Target, an HTH cro/C1-type domain-containing protein: MMYTKQTNNFDYSLLRKRMVEYRYNITSLAAAVGMDKGLLGAKLRNRTEFNQRQITKIAKVLDIDLREVPAYFFVSNVDKQSTKTITNKIEA

Starting nanobody, numbered sequentially along the chain: QVQLVESGGGVVQAGGSLRLSCAASGSTSNILVMAWYRQAPGNVRRLVAAIITLNGATNYEDSVRGRFTISRDNAENTVSLQMNSLKPEDTAIYYCNVQELDDSGTELLQSWGQGTQVTVSS

Here is the predicted structure of the unmutated complex.
């Protein structure tokens, strides 16, 4: 067993898709929310967690309703089916 | 903003079980996520399990999946963590966490409990 680093397993694929739709990359989103781009990249790779202030600013820049935040920031890779179900309902 | 009270921590032998409970009180209608974190000595606080209030979806740290179960009870705003097959590496202070909206729905807030110690002896 060679894995000694603990990482979170949040699935940010929906968030990354939203960034592309709004024409943000990591650098431009970090600038828009006042965050270091290296820090944003580390969070998107599950090295550290977003805090609530960061989540709120990102959601506002990306026009995400705060009641939908859990789908963008708190679902897991194992639980991708729940995320797809929520998204499909909204898009339908 | 909610207040959180944890209970159920203690000392248990390896292979044993504990059930943690966290009661949220105050204005609880805007809770989005209820979660348990833990912090072992010399380590950062890390997510153990979370439950999304809208649809009941759960998220578990890899090392606890299959052994721990997060649940909300029918009275709502109480979240529990059933911990089975406990190992010495599960020894930590366990913290209840809630993500909620403020009254205006424009800010995301979080609340933490004071923590409850879990000690697993071999």
């Amino acid at each position: 067993m060679m894995y000694t680093k603990q990482t979170n397993n949040f699935d940010y694929s929906l968030l990354r898709k939203r960034m592309v739709e709004y024409r943000y990359n990591i650098t431009s989103l970090a600038a828009a929310v006042g965050m270091d781009k290296g820090l944003l990249g580390a969070k998107l790779r599950n090295r550290t967690e977003f805090n609530q202030r960061q989540i709120t600013k990102i959601a506002k820049v990306l026009d995400i309703d705060l009641r939908e935040v859990p789908a963008y920031f708190f679902v897991s890779n194992v639980d991708k089916q729940s995320t797809k179900t929520i998204t499909n309902k909204i898009e339908a | 903003q909610v207040q959180l009270v944890e209970s159920g921590g203690g000392v248990v032998q390896a292979g044993g079980s504990l059930r943690l409970s966290c009661a949220a009180s105050g204005s609880t209608s805007n809770i989005l996520v209820m979660a348990w974190y833990r912090q072992a000595p010399g380590n950062v606080r890390r997510l153990v399990a979370a439950i999304i209030t809208l649809n009941g979806a759960t998220n578990y740290e890899d090392s606890v999946r299959g052994r721990f179960t997060i649940s909300r009870d029918n009275a709502e705003n109480t979240v529990s963590l059933q911990m089975n097959s406990l190992k010495p590496e599960d020894t930590a202070i366990y913290y209840c966490n809630v993500q909620e909206l403020d009254d205006s729905g424009t800010e995301l807030l979080q609340s933490w409990g004071q923590g409850t110690q879990v000690t697993v002896s071999s």

The site combines a hydrophobic patch, including the target's I55, L66, P70 and F74, with polar neighbors such as Q52 and R67. The binder meets it with all three CDR loops and some framework. Structures and binding effects here are all computed, with no experimental test. Each design mutates the reference, the best design so far.

## Design 1: T28V and D103R

Neither the binder's T28 (CDR1) nor D103 (CDR3) holds a steady target contact. Would dropping this design mean missing a better binder?

Result: No, drop it; predicted binding declines sharply. No reliable pose emerges, which the contacts don't explain.

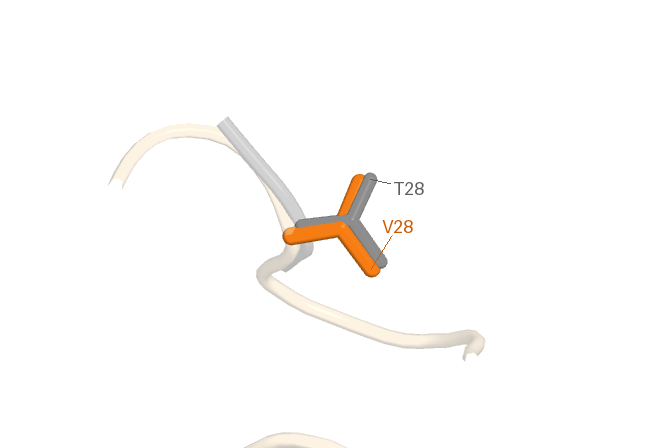
T28V overlaid on the reference pose, old side chain gray and new orange, with no target residue (otherwise blue) close enough to draw. Throughout, dashed lines are the polar contacts of just the one model drawn; some don't hold up in repeat predictions, and the text doesn't count them.

## Design 2: A57S and L101A

The binder's A57 (CDR2) grazes target D79 and S82, while L101 (CDR3) rests against target L66 and R67. True or false: this design binds less well than the reference.

Result: True, predicted binding is much weaker. The pose becomes uncertain. Losing leucine's bulk may matter, but the serine could also contribute.

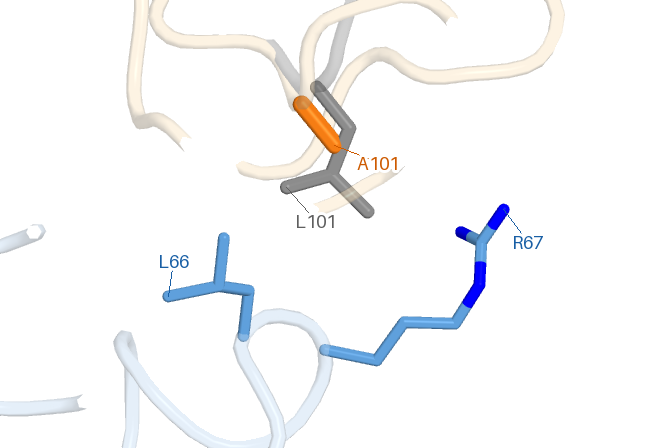
L101A overlaid on the reference pose, beside target L66 and R67.

## Design 3: I52P and G105N

The binder's I52 (CDR2) sits against target P70, and G105 (CDR3) brushes target L66. Do these mutations make a better binder?

Result: No, a far worse one in the prediction, with no dependable pose. Adding proline or removing glycine could each distort a loop.

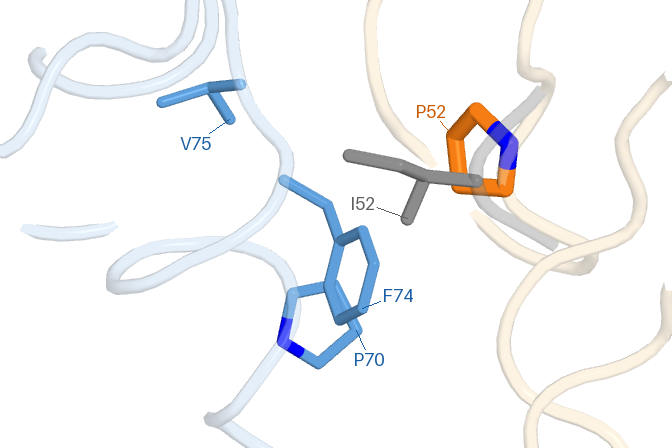
I52P overlaid on the reference pose, near target P70, F74 and V75.

## Design 4: Q99W

The binder's Q99 (CDR3) lies against target F74. Is it correct to say that Q99W outperforms the reference?

Result: Correct; it is predicted to bind far better and becomes the reference. Tryptophan keeps F74 and reaches target Q52 and I55, so its broad ring probably covers the patch more fully. Elsewhere, binder D62 gains a backbone hydrogen bond to target T7, while binder Y37 and T58 lose their bonds to target E49 and D79.

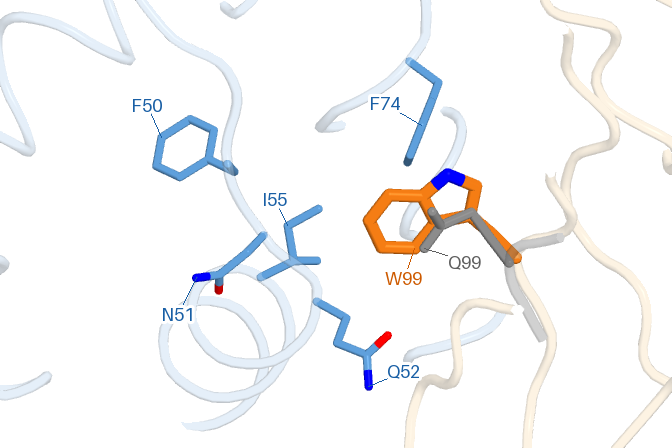
Q99W among target F50, N51, Q52, I55 and F74.

## Design 5: L32Y and T58R

The binder's L32 (CDR1) nestles against target R67 and P70, while T58 (CDR2) skims target S76 and D79. Should this design bind worse than the reference?

Result: Yes, much worse by prediction, and its placement is unresolved. Either larger side chain might crowd the interface.

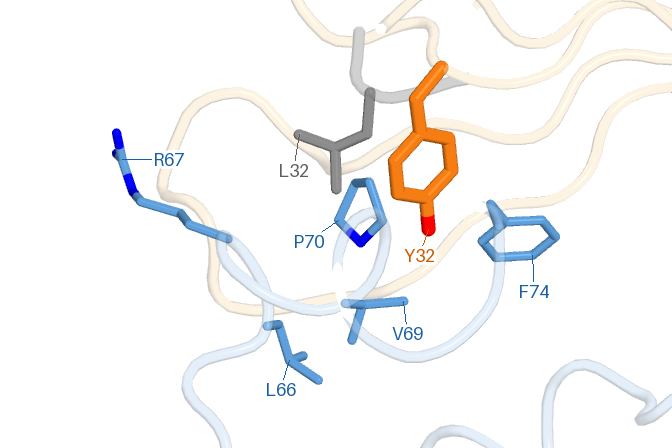
L32Y near target L66, R67, V69, P70 and F74.

## Design 6: L32S

Now binder L32, beside target R67 and P70, changes alone. I'm tempted to drop L32S; would I miss a better binder?

Result: No, expected binding falls steeply. Serine still touches P70 and hydrogen-bonds to R67's backbone, but the pose shifts. The new bond apparently cannot replace leucine's nonpolar bulk.

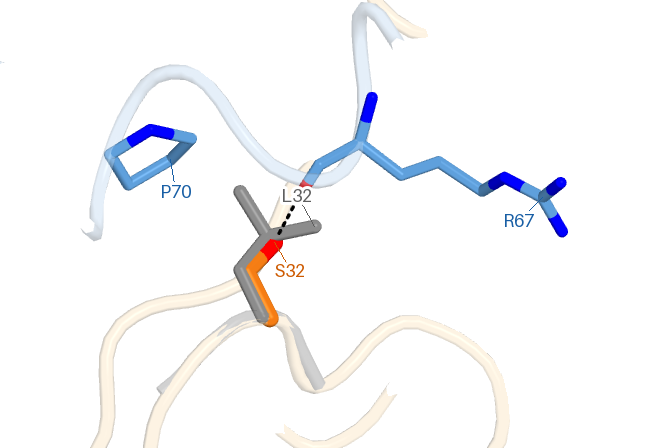
L32S beside target R67 and P70, with the old binder overlaid on the new pose.

## Design 7: L101E

The binder's L101 leans on target L66 and R67. True or false: with L101E, the binder no longer matches the reference.

Result: True, modeled binding is far weaker. Glutamate forms a salt bridge with R67, but gives up L66 and approaches the target's negative D65. Binder L32 also loses target P70. Repulsion and lost hydrophobic contact likely outweigh the bridge.

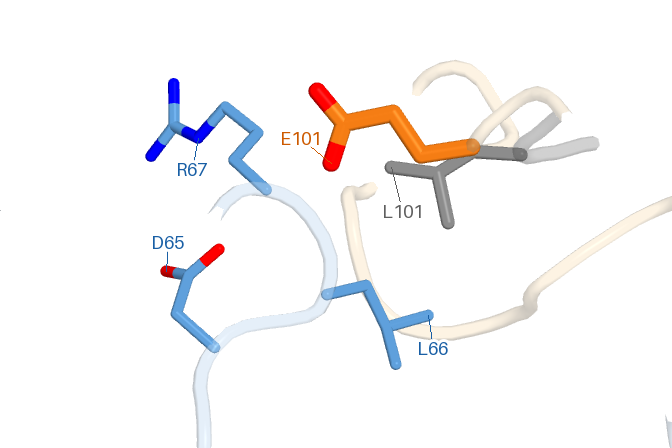
L101E beside target D65, L66 and R67.

## Design 8: V33I

The binder's V33 (CDR1) meets target P70 and F74. Does V33I make a better binder?

Result: No, predicted binding is about the same, so valine stays. Isoleucine touches the same partners, suggesting that its extra carbon fits but adds little.

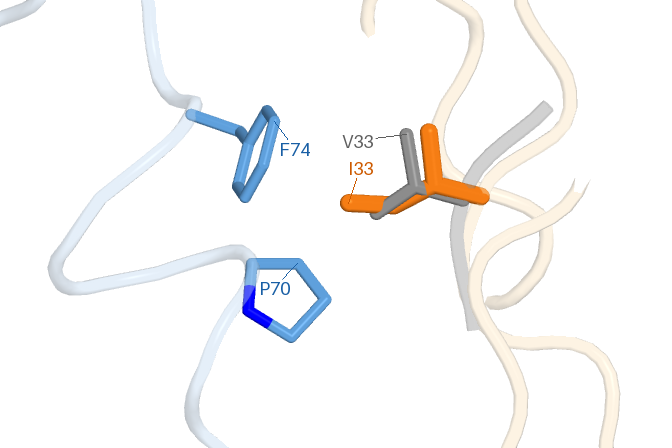
V33I against target P70 and F74.

## Design 9: L32F

Here an aromatic ring replaces binder L32, next to target R67 and P70. Is it correct that L32F outperforms the reference?

Result: Incorrect; it is predicted to underperform badly. Phenylalanine contacts target V69, P70 and F74 but leaves R67. Despite gains elsewhere, binder V33 loses P70 and binder N59 loses its bond to F74's backbone. The ring may displace its neighbors.

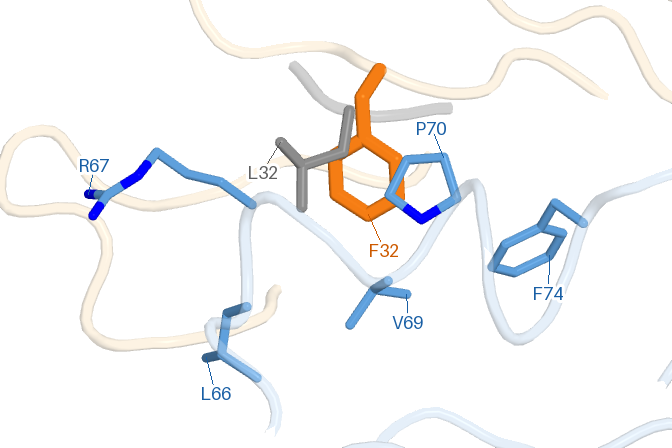
L32F among target L66, R67, V69, P70 and F74.

## Design 10: L32R

This mutation puts a positive charge in place of binder L32, against target R67 and P70. Should it bind worse?

Result: Yes, far worse in the prediction, with no trustworthy pose. Repulsion from R67 is plausible, though the uncharged replacements suggest that leucine's shape matters too.

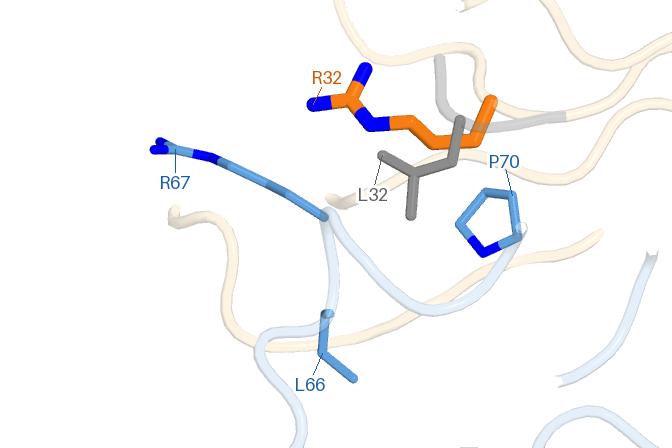
L32R near target L66, R67 and P70.

## Design 11: V33T and L101Y

Binder V33 contacts target P70 and F74, and binder L101 contacts target L66 and R67. Would dropping this pair cost us a better binder?

Result: No, computed binding drops heavily and the pose is unclear. Both mutations bring hydroxyls to hydrophobic contacts, and either could be responsible.

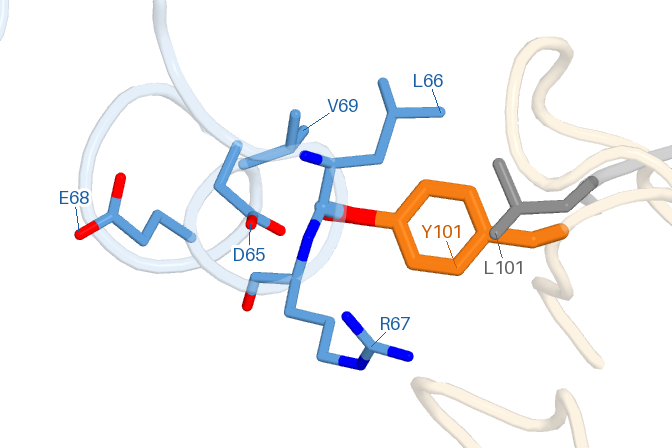
L101Y near target D65, L66, R67, E68 and V69.

## Design 12: L54I and N59T

In CDR2, binder L54 grazes target K89, while N59 hydrogen-bonds to target F74's backbone and touches S76. True or false: this design binds less well than the reference.

Result: False; it is expected to bind about as well, and the reference stays. Isoleucine still grazes K89, while threonine trades asparagine's contacts for target F10. The hydrogen bond seems replaceable.

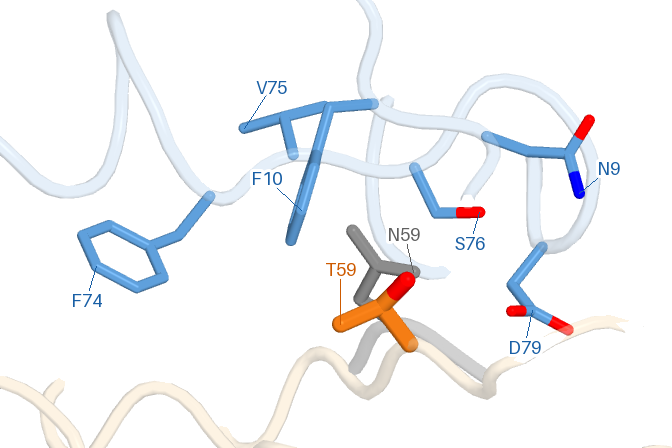
N59T among target N9, F10, F74, V75, S76 and D79.

## Design 13: N55E and W99I

Binder N55 (CDR2) lightly touches target T85 and K89, while W99 spans target Q52, I55 and F74. Do these mutations improve the binder?

Result: No, predicted binding is worse. Glutamate gains target I86 and a salt bridge with K89, but isoleucine keeps only F74. Losing the ring's reach probably outweighs the gains, though neither mutation is tried alone.

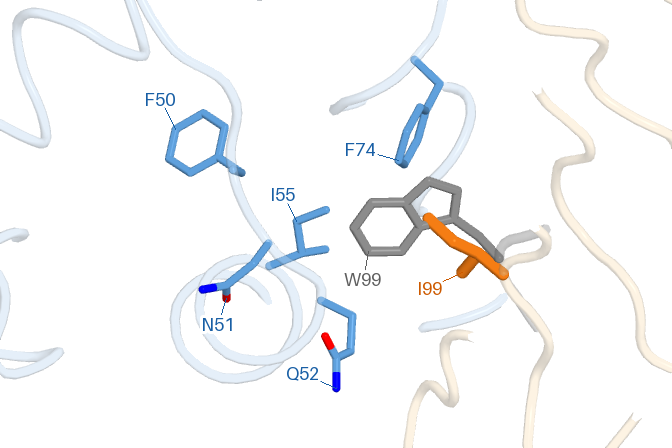
W99I among target F50, N51, Q52, I55 and F74.

## Design 14: A57L and L108N

Binder A57 has no steady contact in the reference, while L108 (CDR3) rests on target I55. Is it correct that this pair outperforms the reference?

Result: Incorrect; predicted binding is far poorer, without a settled pose. Leucine may crowd position 57, or asparagine may be too polar for target I55.

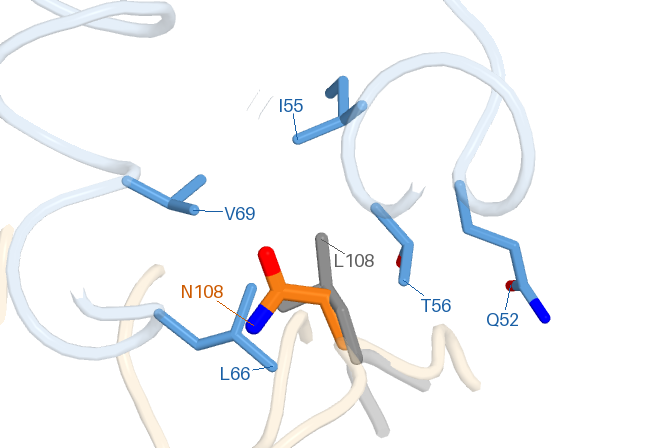
L108N overlaid on the reference pose, near target Q52, I55, T56, L66 and V69.

## Design 15: L109V

The binder's L109 (CDR3) only brushes target Q52. Should L109V bind worse?

Result: No, about the same by prediction, so leucine stays. Valine makes the same glancing contact, suggesting a peripheral position.

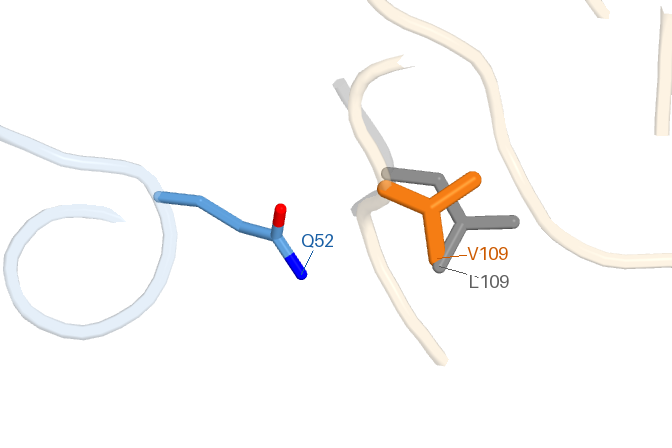
L109V beside target Q52.

## Design 16: V33T and L101N

Polar residues replace binder V33, on target P70 and F74, and binder L101, on target L66 and R67. If I drop this design, do I miss a better binder?

Result: No, expected binding declines greatly, and no convincing pose appears. Both spots probably prefer nonpolar side chains, although V33T is never tried alone.

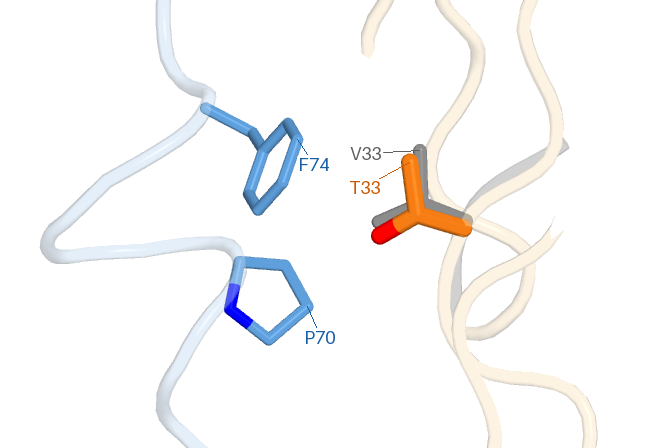
V33T overlaid on the reference pose, beside target P70 and F74.

## Design 17: N55D and N59D

Binder N55 skims target T85 and K89, while N59 touches target S76 and bonds to F74's backbone. True or false: this design binds less well than the reference.

Result: True, much less well in the prediction, with an uncertain pose. The added negative charge may be unwelcome near target D79, but the two effects cannot be separated.

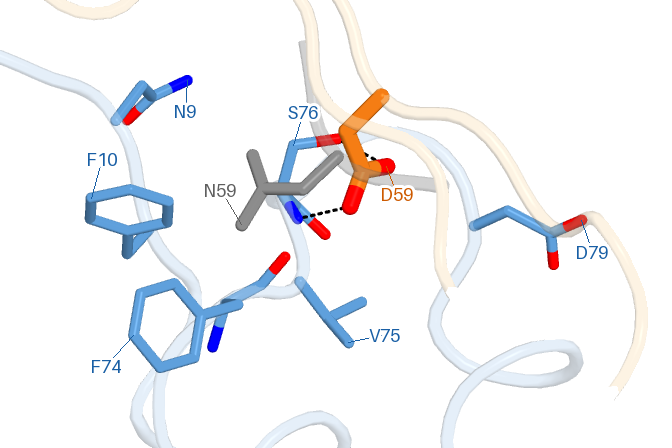
N59D near target N9, F10, F74, V75, S76 and D79.

## Design 18: I52F

In the reference, binder I52 fits against target P70, F74 and V75. Does I52F make a better binder?

Result: No, it is predicted to be far worse. Phenylalanine keeps those partners, but binder D62 loses hydrogen bonds to target T7 and N9. The ring may nudge the binder, though the contacts hardly explain so large a decline.

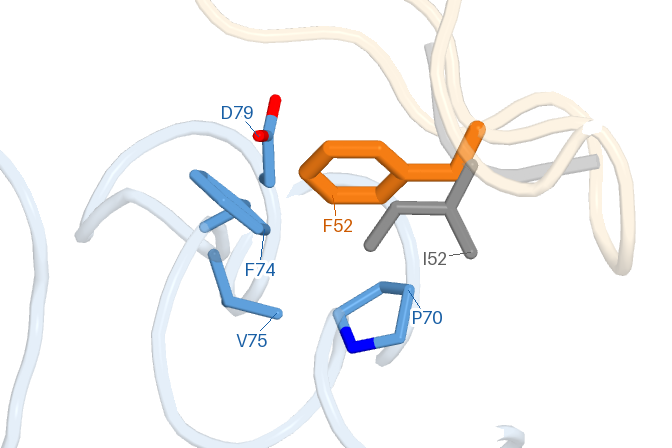
I52F among target P70, F74, V75 and D79.

## Design 19: N55A and E100Y

Binder N55 grazes target T85 and K89, and E100 (CDR3) has no steady contact. Is it correct that this design outperforms the reference?

Result: Correct; it is predicted to bind better and becomes the reference. Alanine settles against K89, while tyrosine makes no steady contact. Binder Y37 regains target E49 and binder A57 meets target S82, though binder D62 loses its bond to target T7. A smaller residue may let CDR2 sit closer, but either mutation could be responsible.

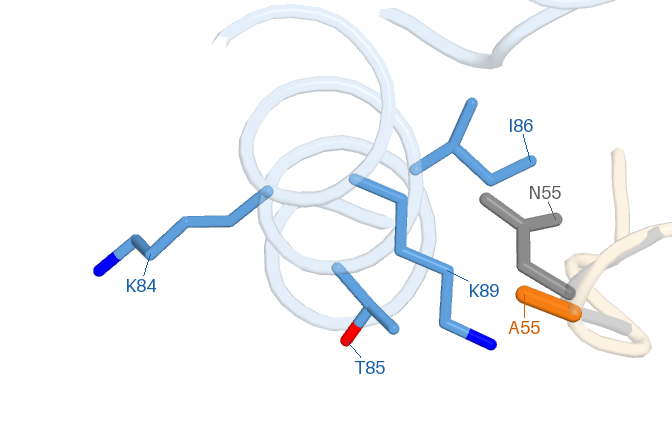
N55A near target K84, T85, I86 and K89.

## What this target wants

The best design carries N55A, Q99W and E100Y, and is predicted to bind far better than the start: QVQLVESGGGVVQAGGSLRLSCAASGSTSNILVMAWYRQAPGNVRRLVAAIITLAGATNYEDSVRGRFTISRDNAENTVSLQMNSLKPEDTAIYYCNVWYLDDSGTELLQSWGQGTQVTVSS

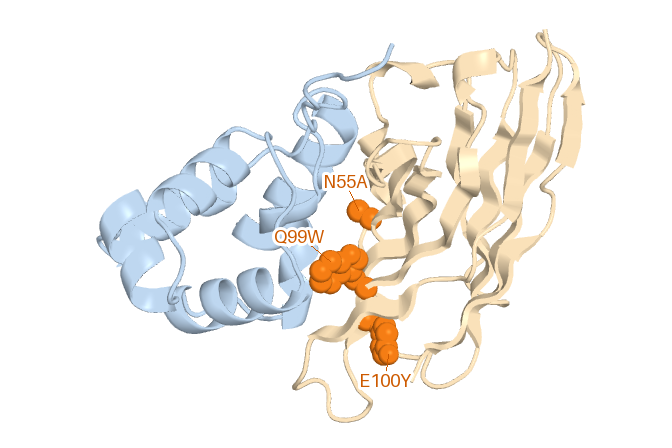
The final complex, target pale blue and binder pale orange, with mutated side chains as orange spheres.

The predictions favor a closely fitted hydrophobic surface. Binder position 99 benefits from tryptophan, which spans target Q52, I55 and F74. Around target P70, they favor leucine at binder position 32, valine or isoleucine at 33, and isoleucine at 52. Leucine suits binder position 101, against target L66 and R67, and probably 108, against target I55.

At the edge, binder Y37 and N59 hydrogen-bond to the target, and positions 54, 59 and 109 tolerate the modest swaps tried. Alanine at 55 and tyrosine at 100 are favored only as a pair.

The predictions argue against aromatic rings at binder positions 32 and 52, and against polar or charged replacements at 32 and 101, even when these gain a hydrogen bond or salt bridge.